# Changes to a nanobody against holo-[acyl-carrier-protein] synthase

The target was holo-[acyl-carrier-protein] synthase from Actinomycetes.

Target sequence: MAIRVGVDVVHISRMRRLLDQQPGLRTELFTSGERRTCGERRNGVGRLAARFAAKEAVLKAFGTGIGPRMRWIDVEIVTGALGRPSVQLYGEVAAVSARRGTQEIDVSLSHTGDVAVANAVVVTSPPDRPGEEEPSCCSS

Starting nanobody, numbered sequentially along the chain: EVQLVESGGGLVQAGESLRLSCAASGSSLPINTMGWYRQPPGKQREGVAAITSGGLKAYAESVKGRFAISKANAKNTVYLQMNSLRPEDTAVYYCKVRIGRRSYWGQGTQVTVSS

Backbone model:
């Protein structure tokens, strides 16, 4: 069993400028669920920046960063009833996670002033034969 | 002796829903991952959804937003809620559990979606 950690920090003003300058960037970086939860207005950019930091932190904890065939929307930060974040995975990120025997991903997010921060903890327990008995959810 | 009992398959029309369940028994060790795989007619088995002991959920792109995986830890049971079914979802669905470093497969349950 291995424990990996990632952290990321995002300037909210920088995120705001990028989102304002690139109309398609919101849909590239965030799922529709994340956009609904955080809101589409300027006062929601802090929450979006924190979620982007969380995606980065998760990928850093995997040790991959954003890799080939991975999309930012393959990591979704889902907000529960009491506001507690959780992670759902899709696509190539889900495939990588399955091959590594990922058992748990936990994240914590916060933002204040111009700073958004997120931490991620990834716990893995590799199978006997990586990739052979753990079919990817995203492979056909 | 690990045993997996799958249920919930059947014949439905496109747009309808089914709920699969898989109960695992015969092990004193904790289950690491429970998941669903499917084999469409004439094709290779492919992953559909998985849920881990820590509650991490993962889905194939083709079922995102339509299928939901869940578990009942006290019963060592995994569920797959399949909504908005399409003819291309027709397959034998297999439960898979990982216990320790070993994986175990169910016998499969047929899901057929008619147009």
């Amino acid at each position: 069993m291995a424990i990996r950690v990632g952290v990321d920090v995002v300037h909210i003003s920088r995120m705001r400028r990028l989102l304002d300058q690139q109309p398609g960037l919101r849909t590239e970086l965030f799922t529709s669920g994340e956009r609904r939860t955080c809101g589409e207005r300027r006062n929601g950019v802090g929450r979006l920046a924190a979620r982007f930091a969380a995606k980065e932190a998760v990928l850093k904890a995997f040790g991959t960063g954003i890799g080939p065939r991975m999309r930012w929307i393959d990591v979704e930060i889902v907000t529960g009833a009491l506001g507690r974040p959780s992670v759902q995975l899709y696509g190539e990120v889900a495939a990588v996670s399955a091959r590594r025997g990922t058992q748990e991903i936990d994240v914590s997010l916060s933002h204040t002033g111009d700073v958004a921060v997120a931490n991620a903890v990834v716990v893995t327990s590799p199978p006997d034969r990586p990739g052979e008995e753990e079919p990817s959810c995203c492979s056909s | 002796e690990v045993q997996l009992v799958e249920s919930g398959g059947g014949l439905v029309q496109a747009g309808e829903s089914l709920r699969l369940s898989c109960a695992a028994s015969g092990s004193s060790l904790p289950i690491n991952t429970m998941g669903w795989y499917r084999q469409p007619p004439g094709k290779q088995r492919e992953g559909v959804a998985a849920i881990t002991s820590g509650g991490l959920k993962a889905y194939a792109e083709s079922v995102k937003g339509r299928f939901a995986i869940s578990k009942a830890n006290a019963k060592n049971t995994v569920y797959l809620q399949m909504n908005s079914l399409r003819p291309e979802d027709t397959a034998v669905y297999y439960c898979k559990v990982r216990i320790g470093r070993r994986s175990y497969w169910g016998q499969g349950t047929q899901v057929t979606v008619s147009s």

However plausible, all structures and binding effects described here were computed, not measured.

## 1. Thr52Ser and Leu56Phe

With Thr52Ser and Leu56Phe, the binder was predicted to hold far more tightly than the starting design. In CDR2, Leu56 had rested against target Leu89, Thr102 and Ile105. Phenylalanine kept these partners and reached Glu104, probably covering the partly hydrophobic patch more fully. Binder Ser52 hydrogen-bonded to target Glu104, whereas threonine had engaged the Gln103 backbone, and binder Lys57 gained a backbone bond to target Val87. Neither change could be credited alone. Both entered the template, the best design so far.

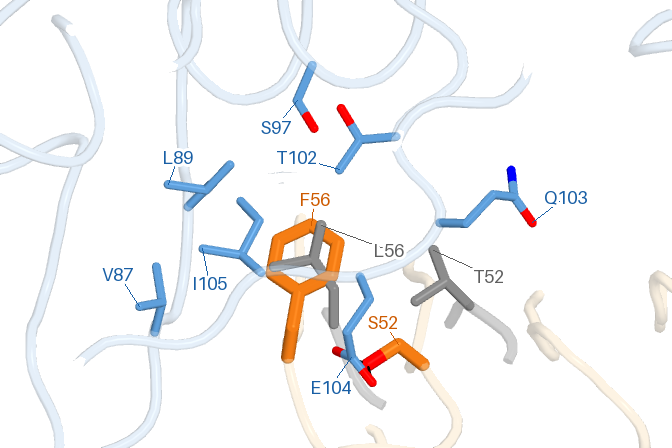
Leu56Phe and Thr52Ser beside target Leu89, Glu104 and Ile105, with old side chains gray, new ones orange and target residues blue. Dashes in these pictures mark polar contacts in a single prediction; the discussion ignores those that don't recur across predictions.

## 2. Ser52Asn, Gly54Asn and Lys57Ile

The Ser52Asn, Gly54Asn and Lys57Ile variant was dropped, as it was predicted to bind far worse. In the template, Ser52 and the Gly54 backbone bonded to target Glu104, while binder Lys57 paired with the target strand at Val87 and Leu89. The variant could not be placed reliably, so disruption of this CDR2 network remained a conjecture.

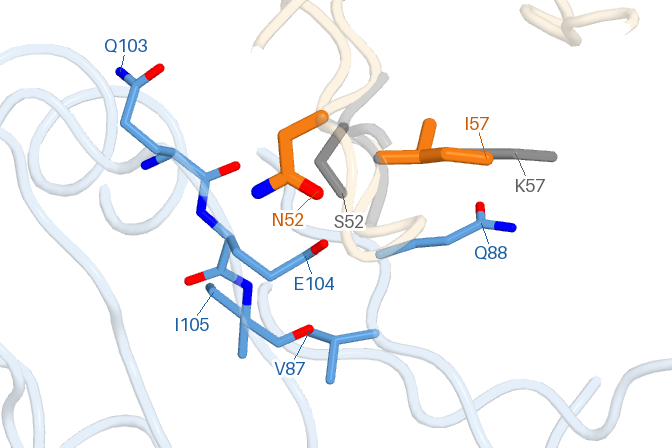
Ser52Asn and Lys57Ile, laid onto the template's pose, near target Val87, Gln88 and Glu104.

## 3. Phe56Val and Lys57Leu

What Phe56Val and Lys57Leu did to predicted binding was weaken it greatly. Valine still touched target Glu104 and Ile105 but fell short of Leu89 and Thr102. Binder Leu57 lost the backbone bond to target Val87, and the nanobody shifted, its Ser52 moving from target Glu104 to Gln103. A less complete hydrophobic fit and shorter strand pairing were both plausible causes.

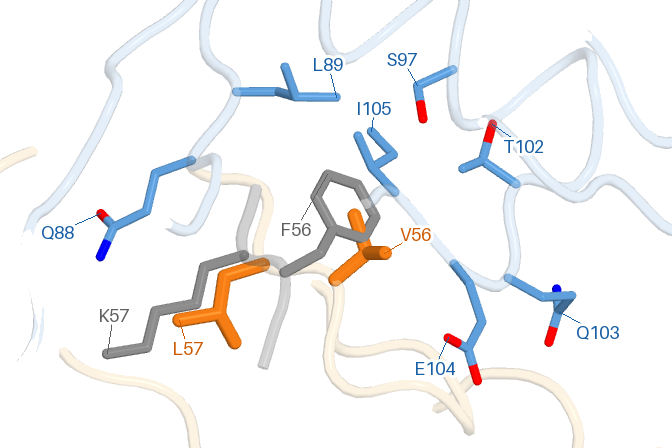
Phe56Val and Lys57Leu beside target Gln88, Leu89, Thr102 and Ile105.

## 4. Ser53Thr, Tyr59Ile and Ser103Gly

Ser53Thr, Tyr59Ile and Ser103Gly were expected to weaken the complex. Binder positions 53 and 103 only grazed the target, before and after. Like tyrosine, Ile59 bonded through its backbone to target Leu89 and lay against Tyr90, although it may have been a poorer partner for that aromatic ring. Binder Arg98 also lost its hydrogen bond to target Ser125.

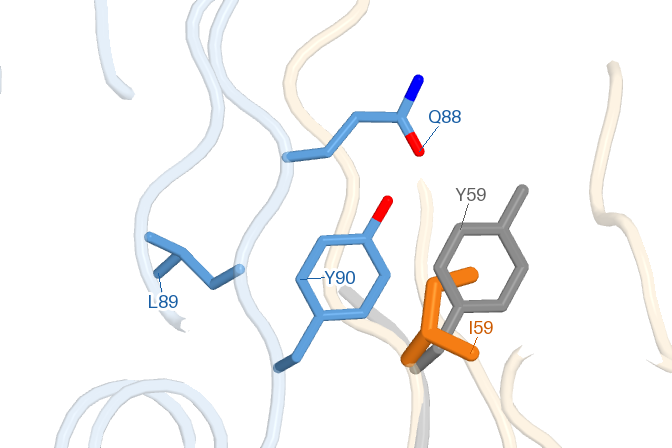
Tyr59Ile beside target Gln88, Leu89 and Tyr90.

## 5. Leu29Gly, Ser52Tyr and Lys57Phe

Leu29Gly, Ser52Tyr and Lys57Phe appeared highly detrimental to modelled binding. Leu29, in CDR1, had made no lasting contact with the target. The other changes put bulky rings where the binder had met target Glu104 and Gln88. Crowding was possible, but no dependable pose emerged to show it.

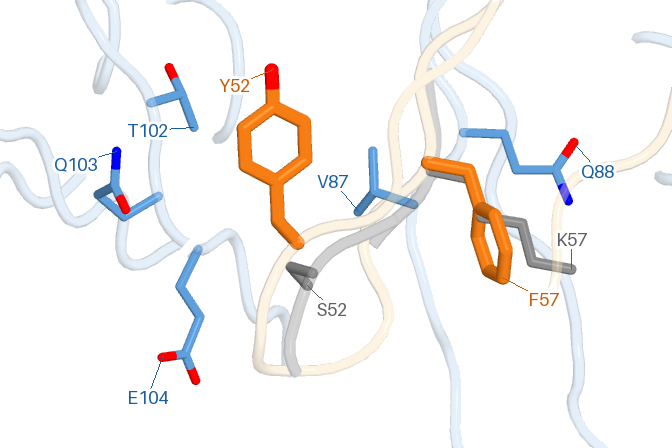
Lys57Phe and Ser52Tyr with target Val87, Gln88, Gln103 and Glu104.

## 6. Asn32Gly, Thr33Val and Gly54Asn

With Asn32Gly, Thr33Val and Gly54Asn, the computed complex was much looser than the template's. In CDR1, Gly32 gave up a faint contact with target Gln103, while Val33 preserved threonine's packing there. Binder Asn54 added contact with target Glu104 and a hydrogen bond to the Ile105 backbone. The pose moved, but the local contacts did not explain the loss.

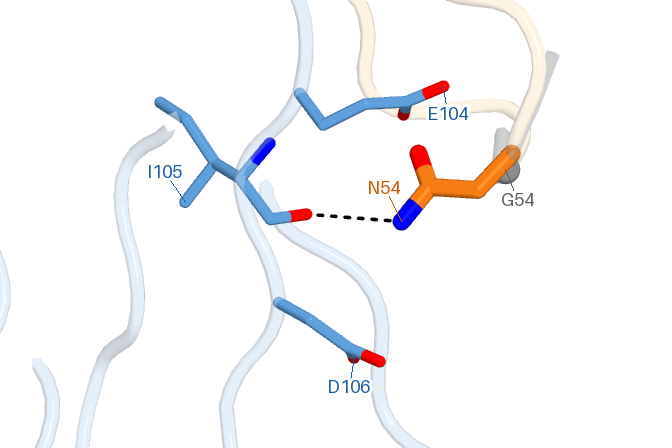
Gly54Asn beside target Glu104, Ile105 and Asp106.

## 7. Thr33Val and Ser53Arg

The Thr33Val and Ser53Arg variant was predicted to bind better and became the template. Valine again lay against target Gln103, which now also met binder Asn32 and hydrogen-bonded to the backbone of binder Gly100. Arg53 only brushed target Glu104, though its positive charge may have suited that acidic neighbour. Valine's presence here suggested that the preceding loss had involved Asn32Gly or Gly54Asn.

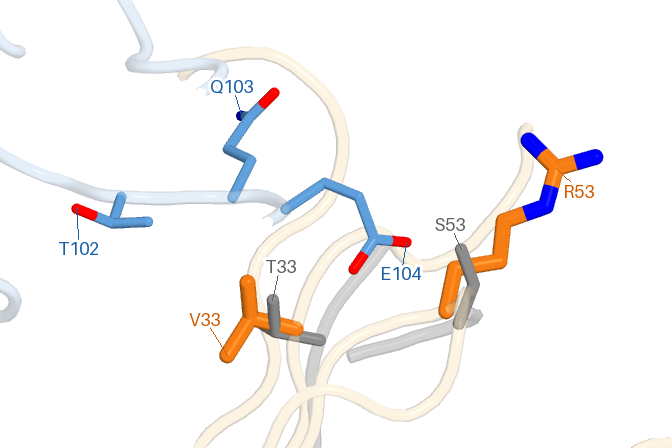
Thr33Val and Ser53Arg beside target Thr102, Gln103 and Glu104.

## 8. Phe56Trp and Arg98His

The effect of Phe56Trp and Arg98His was to weaken predicted binding sharply. Binder Phe56 had occupied the patch around target Leu89 and Ile105, whereas Arg98, in CDR3, had made only glancing contacts. The larger indole may not have fitted, but the variant's placement was too uncertain to tell.

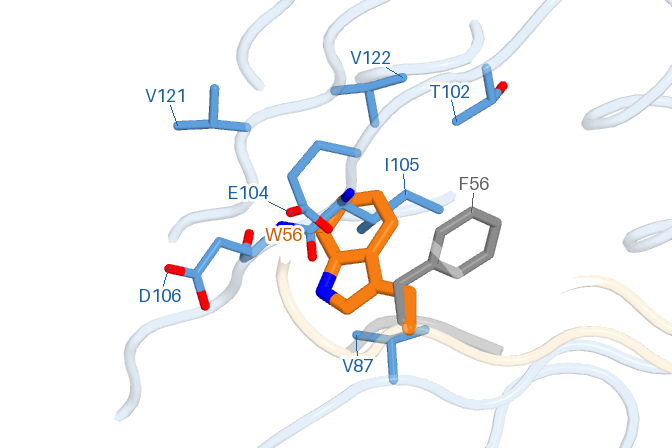
Phe56Trp, laid onto the template's pose, near target Val87, Thr102, Glu104 and Ile105.

## 9. Ala58Tyr, Arg101Ser and Ser103His

Ala58Tyr, Arg101Ser and Ser103His were expected to destabilize the complex severely. Binder Ala58 had lightly touched target Leu89 and the helical Ala94, and the CDR3 residues had skimmed the target's C-terminal stretch. Tyrosine perhaps needed more room than the paired strands allowed, although no trustworthy pose was available to test that idea.

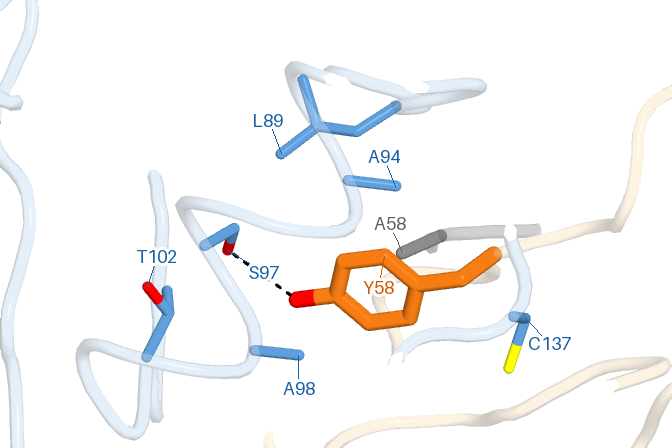
Ala58Tyr with target Leu89, Ala94, Ser97 and Ala98.

## 10. Asn32Lys, Gly54Ser and Phe56Thr

Asn32Lys, Gly54Ser and Phe56Thr appeared very harmful to computed binding. Binder Lys32 stayed against target Gln103, and Ser54 added a hydrogen bond to target Glu104. Thr56 touched target Val87 and Ile105 and bonded to the latter's backbone, but abandoned Leu89, Thr102 and Glu104. The new polar bonds seemingly could not replace the ring's broad packing.

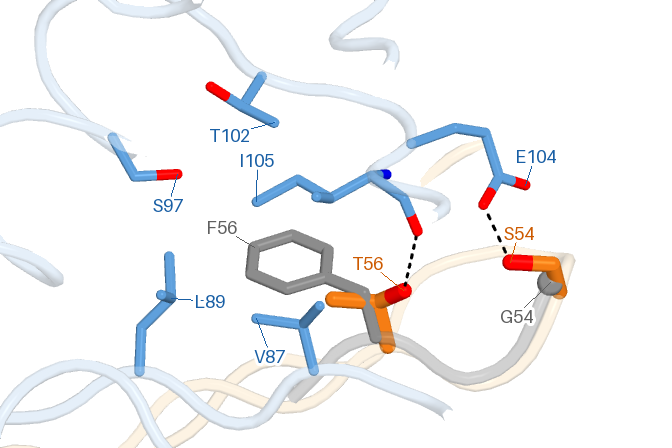
Phe56Thr and Gly54Ser beside target Val87, Leu89, Glu104 and Ile105.

## 11. Gly55Phe, Phe56Tyr and Arg101Asn

With Gly55Phe, Phe56Tyr and Arg101Asn, the binder was predicted to hold more loosely than the template. Where glycine had scarcely made contact, Phe55 spread over target Arg84, Ser86 and Asp106. Tyr56 retained phenylalanine's partners and hydrogen-bonded to target Ser97, while binder position 101 remained peripheral. These richer contacts did not account for the decline; burying a hydroxyl or losing glycine's backbone freedom might have carried a cost.

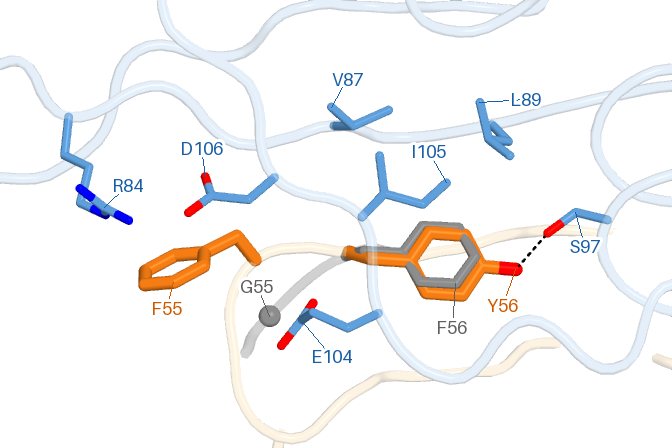
Phe56Tyr and Gly55Phe beside target Arg84, Leu89, Ser97 and Asp106.

## 12. Ser52Thr and Phe56Ile

The Ser52Thr and Phe56Ile variant was set aside, its predicted binding being far worse. It introduced β-branched side chains where the binder had met target Glu104 and the adjoining hydrophobic patch. No reliable arrangement was found. Since Thr52 had been accommodated in the starting design, suspicion fell more on isoleucine or on the combination.

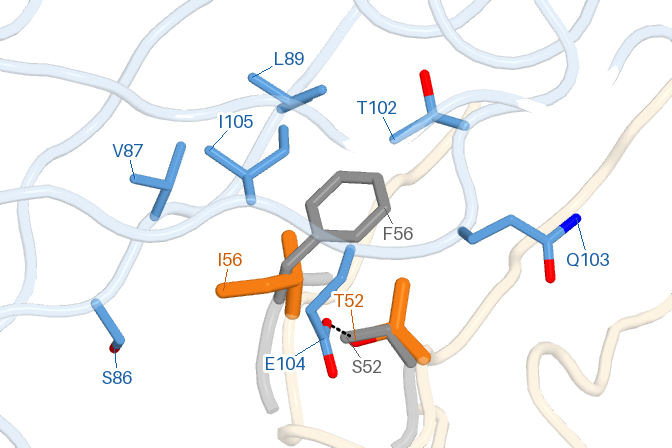
Phe56Ile and Ser52Thr with target Leu89, Gln103, Glu104 and Ile105.

## 13. Phe56Met and Ser103Glu

What Phe56Met and Ser103Glu did to modelled binding was reduce it greatly. Methionine reached target Val87 and Ile105 but lost Leu89, Thr102 and Glu104, while binder Glu103 settled against target Pro127. A flexible hydrophobic chain was probably a poor substitute for a flat ring, although the added charge could also have contributed.

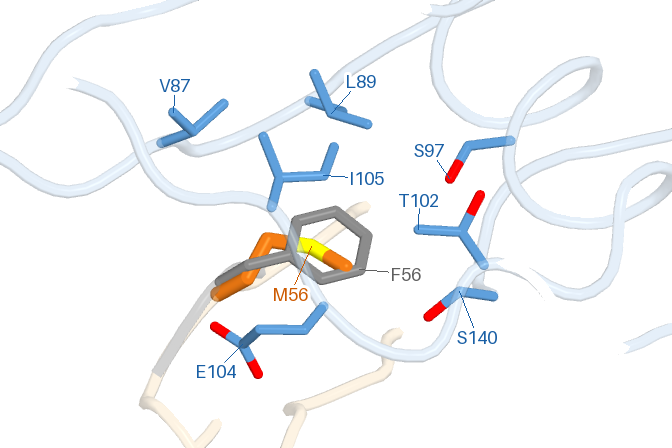
Phe56Met beside target Val87, Leu89, Thr102 and Ile105.

## 14. Asn32Arg, Ala50Ile and Gly54Arg

Asn32Arg, Ala50Ile and Gly54Arg were expected to strengthen the complex, and all joined the template. Binder Arg32 added a hydrogen bond to its packing against target Gln103. Arg54 kept the backbone bond to target Glu104, added another to Arg84 and formed a salt bridge with Asp106, which may have outweighed repulsion from Arg84. Binder Phe56 now also reached target Val87. Ile50 had no persistent target contact, and the individual contributions were not separated.

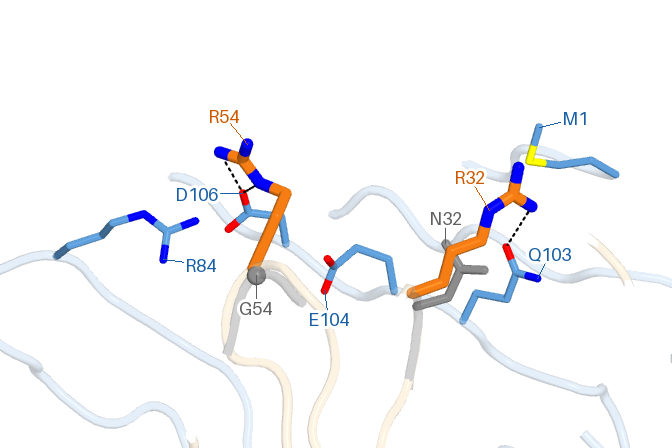
Gly54Arg and Asn32Arg beside target Arg84, Gln103, Glu104 and Asp106.

## 15. Ser52Asn, Arg53Gly and Arg54Asn

Ser52Asn, Arg53Gly and Arg54Asn appeared strongly detrimental to predicted binding. They replaced the hydroxyl that had bonded to target Glu104 and removed positive charges near Glu104 and Asp106. Poorer complementarity to this acidic strand was a reasonable inference, but the variant adopted no convincing pose.

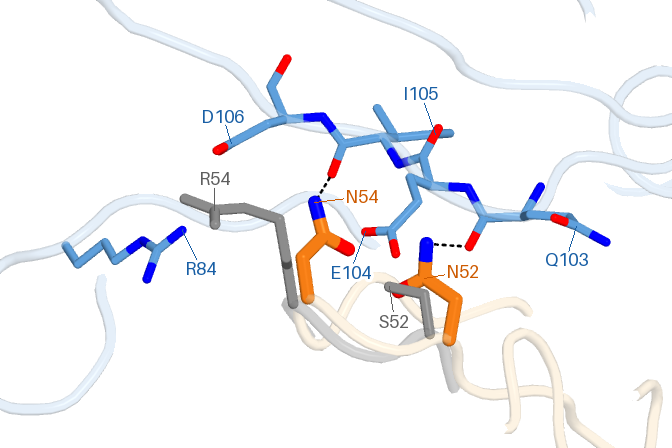
Arg54Asn and Ser52Asn with target Arg84, Glu104 and Asp106.

## The best design and the target's preferences

Variant 14 was the best overall, with predicted binding far stronger than at the start. It carried Asn32Arg, Thr33Val, Ala50Ile, Thr52Ser, Ser53Arg, Gly54Arg and Leu56Phe.

Final sequence: EVQLVESGGGLVQAGESLRLSCAASGSSLPIRVMGWYRQPPGKQREGVAIISRRGFKAYAESVKGRFAISKANAKNTVYLQMNSLRPEDTAVYYCKVRIGRRSYWGQGTQVTVSS

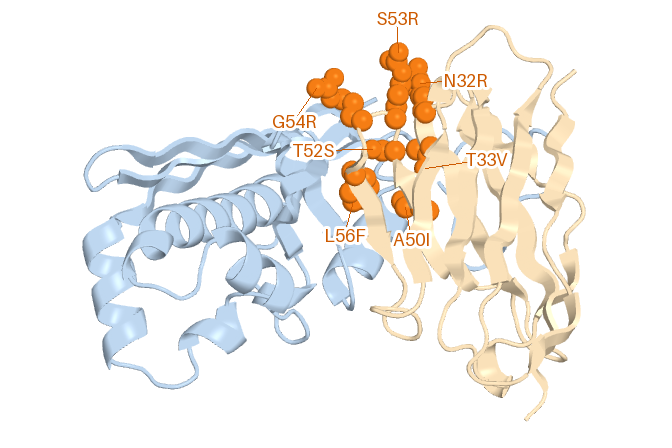
The whole final complex, with the target pale blue, the binder pale orange and side chains that differ from the start as orange spheres.

The predictions favored an interface built around CDR2. Binder Phe56 covered target Val87, Leu89, Thr102, Glu104 and Ile105, while the backbones of binder Lys57 and Tyr59 paired with the target's Val87–Leu89 strand and the tyrosine ring met target Tyr90. On the polar side, they favored a small hydroxyl at binder position 52 for target Glu104, arginine at 54 for Asp106, and possibly a further positive charge at 53. In CDR1, valine at 33 and a long hydrogen-bond donor at 32 suited target Gln103. Binder Glu61 supplied a peripheral salt bridge to target Arg71.

Because changes always came in groups, each preference was an inference. The predictions argued most consistently against replacing binder Phe56, whether with smaller, more flexible or larger residues. They also disfavored variants that enlarged Ser52 or made Lys57 hydrophobic. Added hydrogen bonds and packing did not by themselves ensure improvement; the predicted gains came with the phenyl ring and the backbone pairing both in place.